The target is a non-specific serine/threonine protein kinase from Hibiscus trionum.

Target sequence: MLVYEFVLNKTLEFHLHGKGQPTLDWPTRMRIALGSAKGLAYLHEDWIIHRDIKAANILLDFMFETKVVDFGLAKFFSDVNTHVSTRVMGTFGYLAPEYASSGKLTEKSDVFSFGVMLLELISGHKPVGSSYTEDSLVEWARPLLSRALEDGNFDSLVDPKLQEEYNQNEMARMVACVAASVRHSTQRRPRMSQIVRALEGESINDFCSYPLQWEVH

Starting binder sequence: MSLIMRLVEEALELFAAIAVDEGVFRRLRRAMRRAGRDYDRAVERSGGDDDLLWDALTRFQRAAARAVRRFVRDNEAAARRKRRARGENPDQ

A model of the two together, with the target as the first chain:
Amino acid sequence: MLVYEFVLNKTLEFHLHGKGQPTLDWPTRMRIALGSAKGLAYLHEDWIIHRDIKAANILLDFMFETKVVDFGLAKFFSDVNTHVSTRVMGTFGYLAPEYASSGKLTEKSDVFSFGVMLLELISGHKPVGSSYTEDSLVEWARPLLSRALEDGNFDSLVDPKLQEEYNQNEMARMVACVAASVRHSTQRRPRMSQIVRALEGESINDFCSYPLQWEVH
Amino acid sequence: MSLIMRLVEEALELFAAIAVDEGVFRRLRRAMRRAGRDYDRAVERSGGDDDLLWDALTRFQRAAARAVRRFVRDNEAAARRKRRARGENPDQ
Repeated sequence: MLVYEFVLNKTLEFHLHGKGQPTLDWPTRMRIALGSAKGLAYLHEDWIIHRDIKAANILLDFMFETKVVDFGLAKFFSDVNTHVSTRVMGTFGYLAPEYASSGKLTEKSDVFSFGVMLLELISGHKPVGSSYTEDSLVEWARPLLSRALEDGNFDSLVDPKLQEEYNQNEMARMVACVAASVRHSTQRRPRMSQIVRALEGESINDFCSYPLQWEVH
Repeated sequence: MSLIMRLVEEALELFAAIAVDEGVFRRLRRAMRRAGRDYDRAVERSGGDDDLLWDALTRFQRAAARAVRRFVRDNEAAARRKRRARGENPDQ
């Protein structure tokens, strides 16, 4: 219960992307990942394909809440522009392609959005518009995910603020979950219950099949 | 109306609330609406092909990001001009 409340508030965006915030350590990032995966799996099992629970509701605490009231302050005004732009581009960055095209939100669209969140936890990057060289976190990450799954080297993906202080097996499982969750084919994306099992250290064999060399017996 | 065009219009409502210059906002609106229409056209031509749908979304995201970055720059410049016209320090 408290874990879900922690994930559903603006503190994740604030702690990952906020200026001057202490670095979230790897154990905390794993706890957030696992707790949110369990929460979403629970909702999916209850036939709730999310009239009331959207990726936007998971990000509700990232909402810009201040009203534009006084434009006489140039510095404050500049911060408002940045806030609105980041929020809008974040919304576009969490969209699964089939949801964007059809307008039909499904369990697998939630899985995609969850995969984007996991990638934020790994990389410390914003979903869209956070880098001069990348327009989409997923598209930036895709070749790096493929390489990391082949050779077990996560250095290009991982948030440098972690200073390589993370559990290798846990990172490998999270990377595999991301890669599976953002697959082009909706049908090849895992269920959230499978992601939970993978993050808990159970086999990822049948749903995160690539590469099978990373699995632990 | 498609989901992307609805999201574009919702985004434009937010930007309208903070725009200090009508011309700056109109340029953003035109660019965002074009990006959304190009996306819808690409989806229609895709026949449901997953790779083409991915390409369309990526192009939309890039076009939207460019339009929004331009808006931020231009809106800040317009705000500075309005402060100078009122005799205020432009750094305030």

Every structure and outcome here is a computed prediction, not a laboratory measurement.

Only substitutions predicted to improve binding are worth keeping. Does F60E, in the binder's third helix, qualify?

Result: It doesn't; predicted binding falls sharply. Binder F60 rests against target F92, and with glutamate no reliable pose emerges. A charge probably suits this aromatic surface poorly. The starting design remains the parent sequence, the best so far.

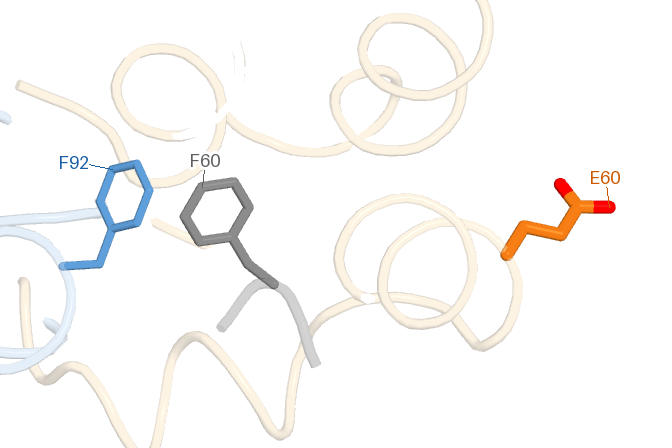
F60E near target F92, with the variant laid onto the earlier pose (old side chain gray, new orange, target residues blue). Here and below, any dashes link polar atoms that lie close in one sampled model; the text goes by what most predictions agree on, which may be fewer bonds.

True or false: relative to the parent sequence, T58S/R83L is expected to favor binding.

Result: True. Both substitutions lie in helix 3. Binder T58 only grazes target E139, whereas S58 hydrogen-bonds to it. R83 has no stable partner, but L83 meets the nonpolar target residues L73 and A74. Binder R69 also gains a salt bridge to target E134. Either substitution could be responsible, and both are carried forward.

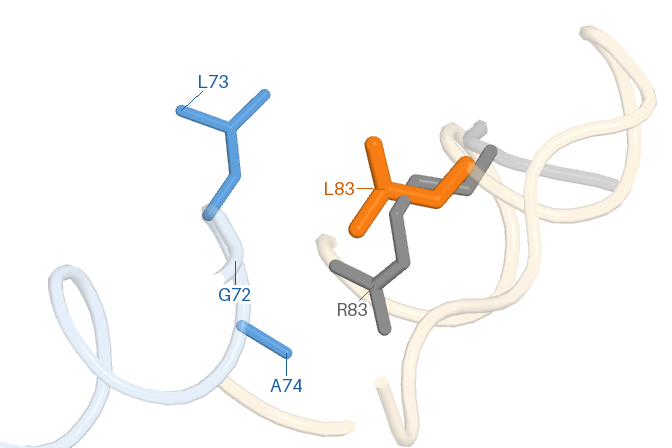
R83L beside target G72, L73 and A74.

Is L53F predicted to disrupt association with the target?

Result: No, modelled association is about the same. Either side chain at this helix 3 position touches target S101, so the ring finds no new partner. Binder D51 and S58 lose their hydrogen bonds to target H184 and E139, without evident cost. L53 stays.

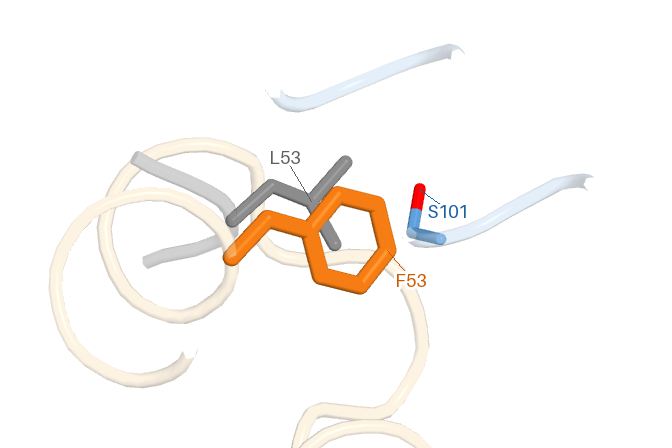
L53F next to target S101.

Is R6E/V72N neutral for predicted binding?

Result: No, it is predicted to be detrimental. Binder position 6, in helix 1, has no lasting target contact either way. In helix 3, V72 lies against target N81, while N72 instead hydrogen-bonds to target S85. These contacts do not explain the decline, and the pair is dropped.

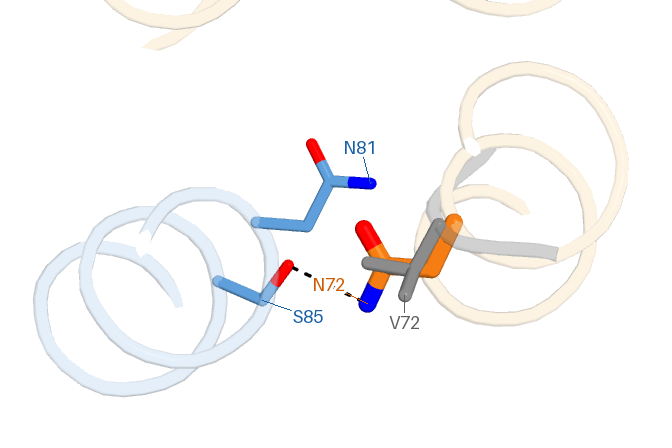
V72N with target N81 and S85, the old binder laid onto the new pose.

In which direction, if any, does L57A/V72I/E76R move predicted binding?

Result: Steeply downward, leaving no dependable pose. In the parent sequence, these helix 3 residues all meet the target: L57 at P97 and A100, V72 at N81, and E76 at S78. Shortening L57 may leave a nonpolar gap, but the other substitutions could also be to blame. None is kept.

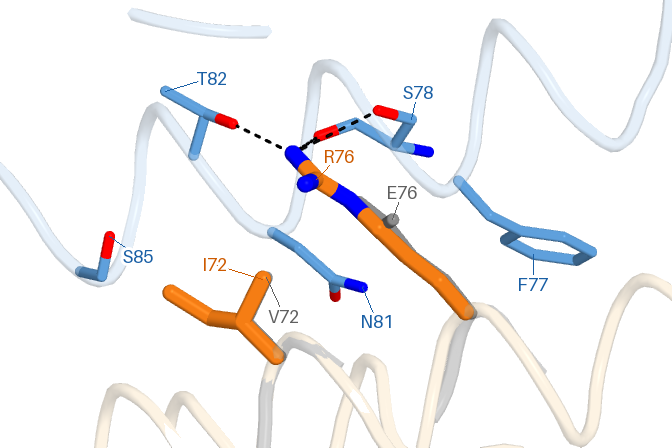
E76R and V72I near target F77, S78, N81, T82 and S85.

Is I18E expected to be deleterious to binding?

Result: No, it is roughly neutral in the prediction. Binder I18, in helix 1, touches target V80, N81 and V84, while glutamate retains only V84. Binder V72 and N75 also lose target N81. This patch seems to tolerate thinner contact, but with nothing gained, I18 stays.

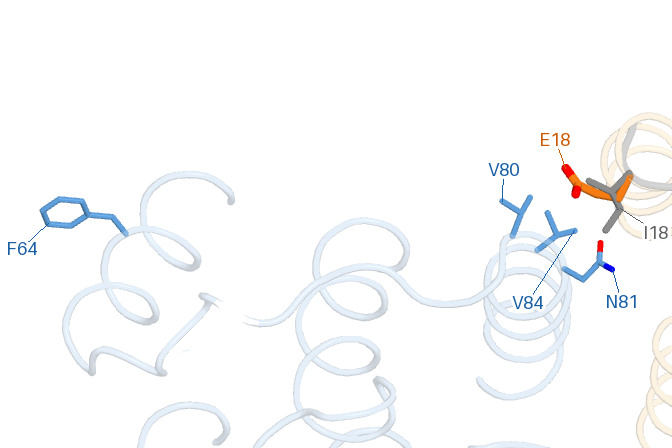
I18E among target F64, V80, N81 and V84.

Does Q61I qualify as an improvement in predicted binding?

Result: It qualifies; modelled binding goes up. Binder Q61, in helix 3, hydrogen-bonds to the backbone of target F92 and touches V128. Isoleucine gives up that bond and nestles against target F92, V128 and S136, while binder L7 also reaches F92. Nonpolar packing appears to be worth more here than the hydrogen bond. Q61I joins the parent sequence.

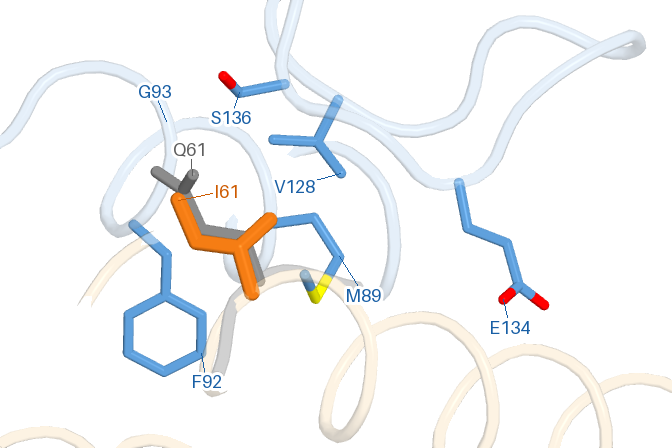
Q61I among target M89, F92, G93, V128, E134 and S136.

True or false: R66N/V68L would favor binding in the model.

Result: False; it is predicted to disfavor binding strongly. In helix 3, binder R66 lies along target E134, which the shorter, uncharged asparagine only brushes. L68 meets target S85 and M89, just as V68 does. Lost charge pairing or crowding by leucine could each account for the drop. Both substitutions are discarded.

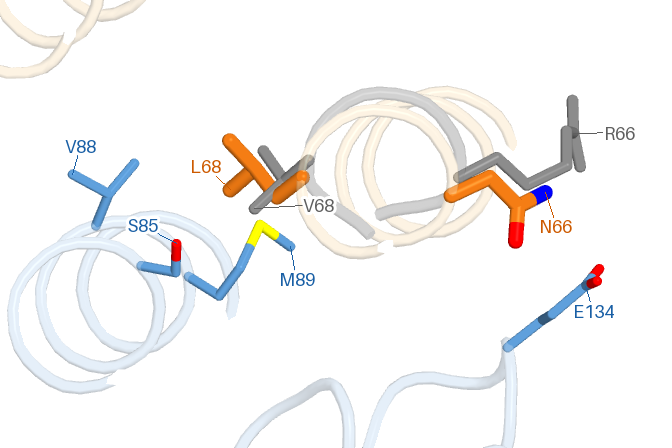
V68L and R66N with target S85, V88, M89 and E134.

Does L3F/I4M/V72E disrupt the modelled association?

Result: No, association is predicted to improve. In helix 1, F3 keeps leucine's contacts with target Y99, A100 and G103, offering them a broader surface. M4 trades isoleucine's contact with target A100 for glancing touches on F92, L95 and A100. In helix 3, E72 exchanges valine's contact with target N81 for a hydrogen bond to S85. N72 also bonds to S85 in a variant that fares worse, so that bond is no guarantee of a gain. All three substitutions are carried forward and share the credit.

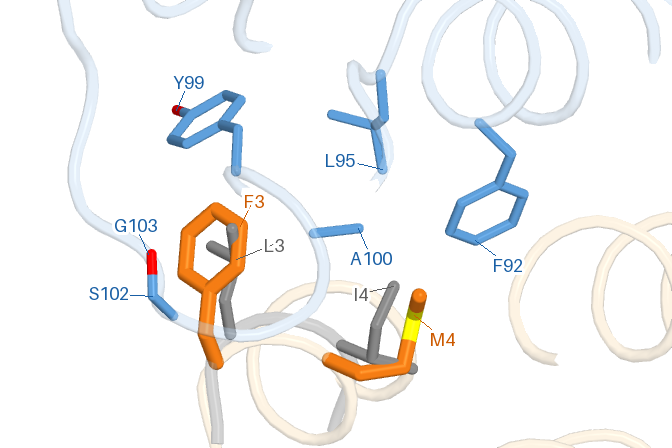
L3F and I4M near target F92, L95, Y99, A100, S102 and G103.

Is I61A a neutral change as far as predicted binding goes?

Result: No, it is predicted to be highly detrimental. Binder I61 contacts target F92, V128 and S136, but alanine only skims M89. A methyl group is nonpolar yet probably too small to fill this space. I61 is retained.

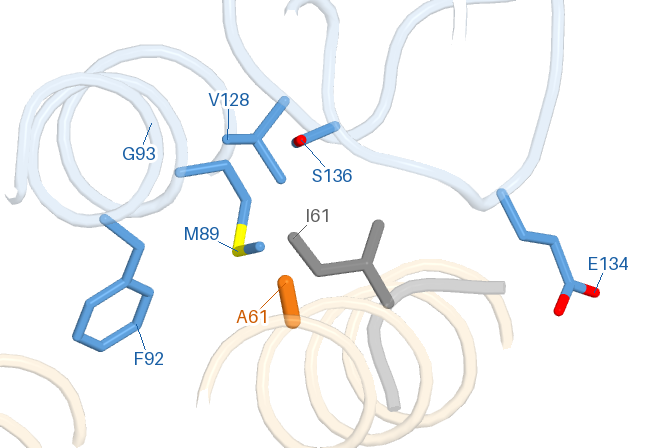
I61A among target M89, F92, G93, V128, E134 and S136.

For I61Q, what is the direction of any change in computed binding?

Result: Sharply downward. Glutamine restores the hydrogen bond to the backbone of target F92 but loses isoleucine's packing with F92, V128 and S136. Taken with alanine, this suggests that binder position 61 needs both bulk and nonpolar character. The parent sequence is unchanged.

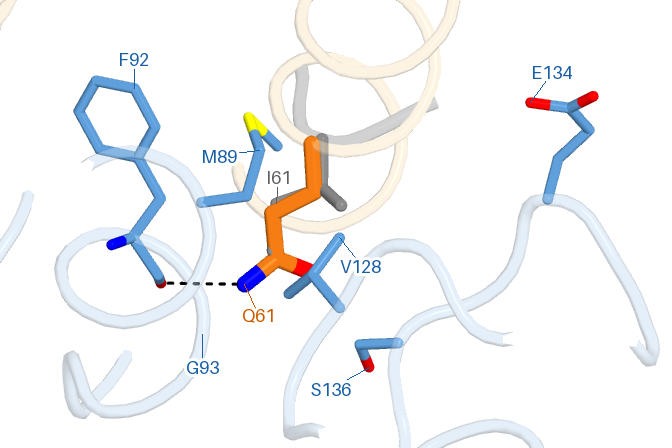
I61Q among target M89, F92, G93, V128, E134 and S136.

Is F3I/D51R deleterious to predicted binding?

Result: Yes, the computed loss is severe. Binder I3 keeps target A100 and G103 but loses Y99, which both leucine and phenylalanine reach. In helix 3, R51 still touches target H184, without aspartate's hydrogen bond. Binder Y39 also loses its bond to the backbone of target A100. The cause cannot be pinned on either substitution, and neither is kept.

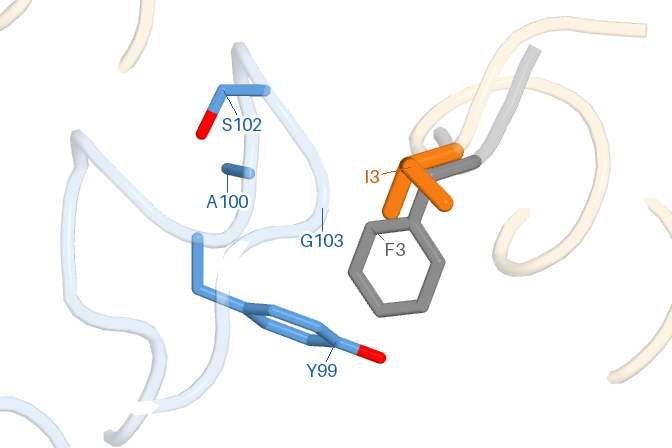
F3I beside target Y99, A100, S102 and G103.

Does F15N/E76Y qualify as a gain in predicted binding?

Result: It doesn't; modelled binding drops steeply. Binder F15, in helix 1, covers target V84, S85 and V88, whereas asparagine hardly reaches the valines. E76 grazes target S78 and N81, and Y76 has no stable partner. The pose also shifts. Removing the ring from a nonpolar patch is a plausible cause, though untested alone. The pair is set aside.

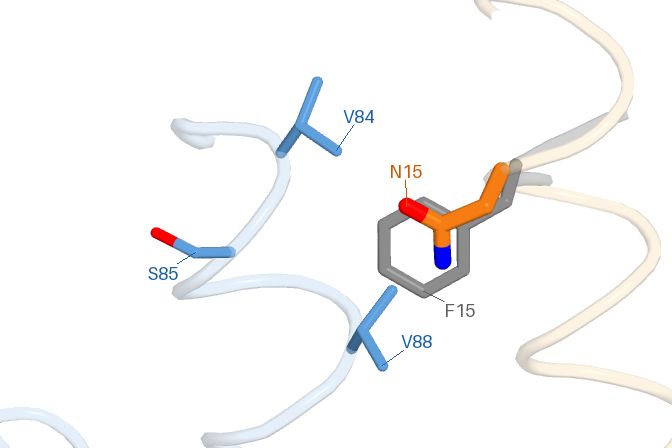
F15N against target V84, S85 and V88.

True or false: E10D/R86K/E88D is expected to favor binding.

Result: False; predicted binding is essentially unaffected. Binder positions 10 (helix 1) and 86 (helix 3) make no lasting target contact before or after, and loop residue 88 loses only a faint touch on target L73. Swaps that preserve charge at peripheral sites presumably matter little. The parent sequence stands.

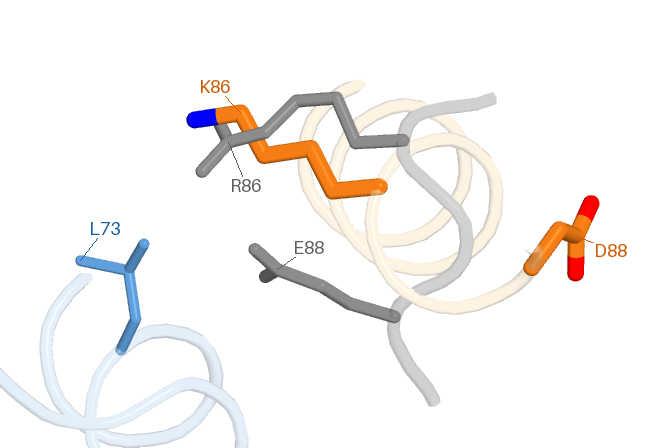
R86K and E88D near target L73.

Is Y39V/S58Y/A79L predicted to disrupt association?

Result: Yes, modelled association is badly disrupted, and no trustworthy pose remains. Binder Y39, in helix 2, hydrogen-bonds to the backbone of target A100 and S101, which a valine side chain cannot do. In helix 3, S58 bonds to target E139 and A79 sits against target F77, so larger residues may crowd either site. These effects cannot be separated, and none of the substitutions is kept.

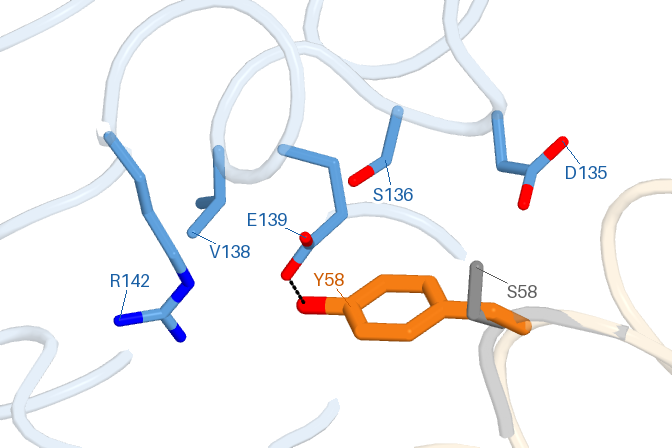
S58Y near target D135, S136, V138, E139 and R142.

The best design overall carries L3F/I4M/T58S/Q61I/V72E/R83L. It is predicted to bind far better than the start, with a confidently modelled interface.

Final binder sequence: MSFMMRLVEEALELFAAIAVDEGVFRRLRRAMRRAGRDYDRAVERSGGDDDLLWDALSRFIRAAARAVRRFERDNEAAARRKLRARGENPDQ

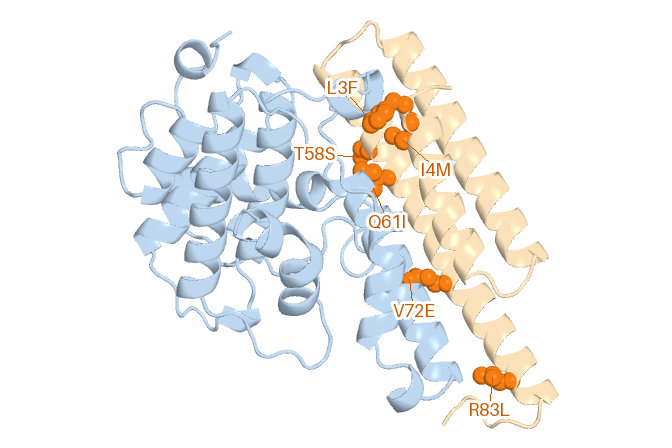
The final complex, with the target pale blue, the binder pale orange and side chains that differ from the start as orange spheres.

The predictions most clearly favor nonpolar packing around target F92, where single substitutions support binder F60 and I61. They disfavor glutamate at 60 and either alanine or glutamine at 61.

Support elsewhere comes from grouped substitutions or contacts alone. The favored design places nonpolar binder side chains along the target: F3 at Y99, F15 at V84 and V88, W54 at P97 and F112, L57 at P97 and A100, V68 at M89, and L83 at L73. Binder Y39, D51, S58 and E72 supply hydrogen bonds to the target's A100 and S101 backbone, H184, E139 and S85, respectively. Positive binder residues R62, R66 and R69 complement the target's acidic E134 and D135.

The predictions also suggest caution about shrinking binder F15, Y39, L57 or R66, enlarging S58, V68 or A79, or introducing F3I or D51R, although each was tried only alongside other substitutions. Binder positions 10, 18, 53, 86 and 88 tolerate the changes tried, with no predicted gain.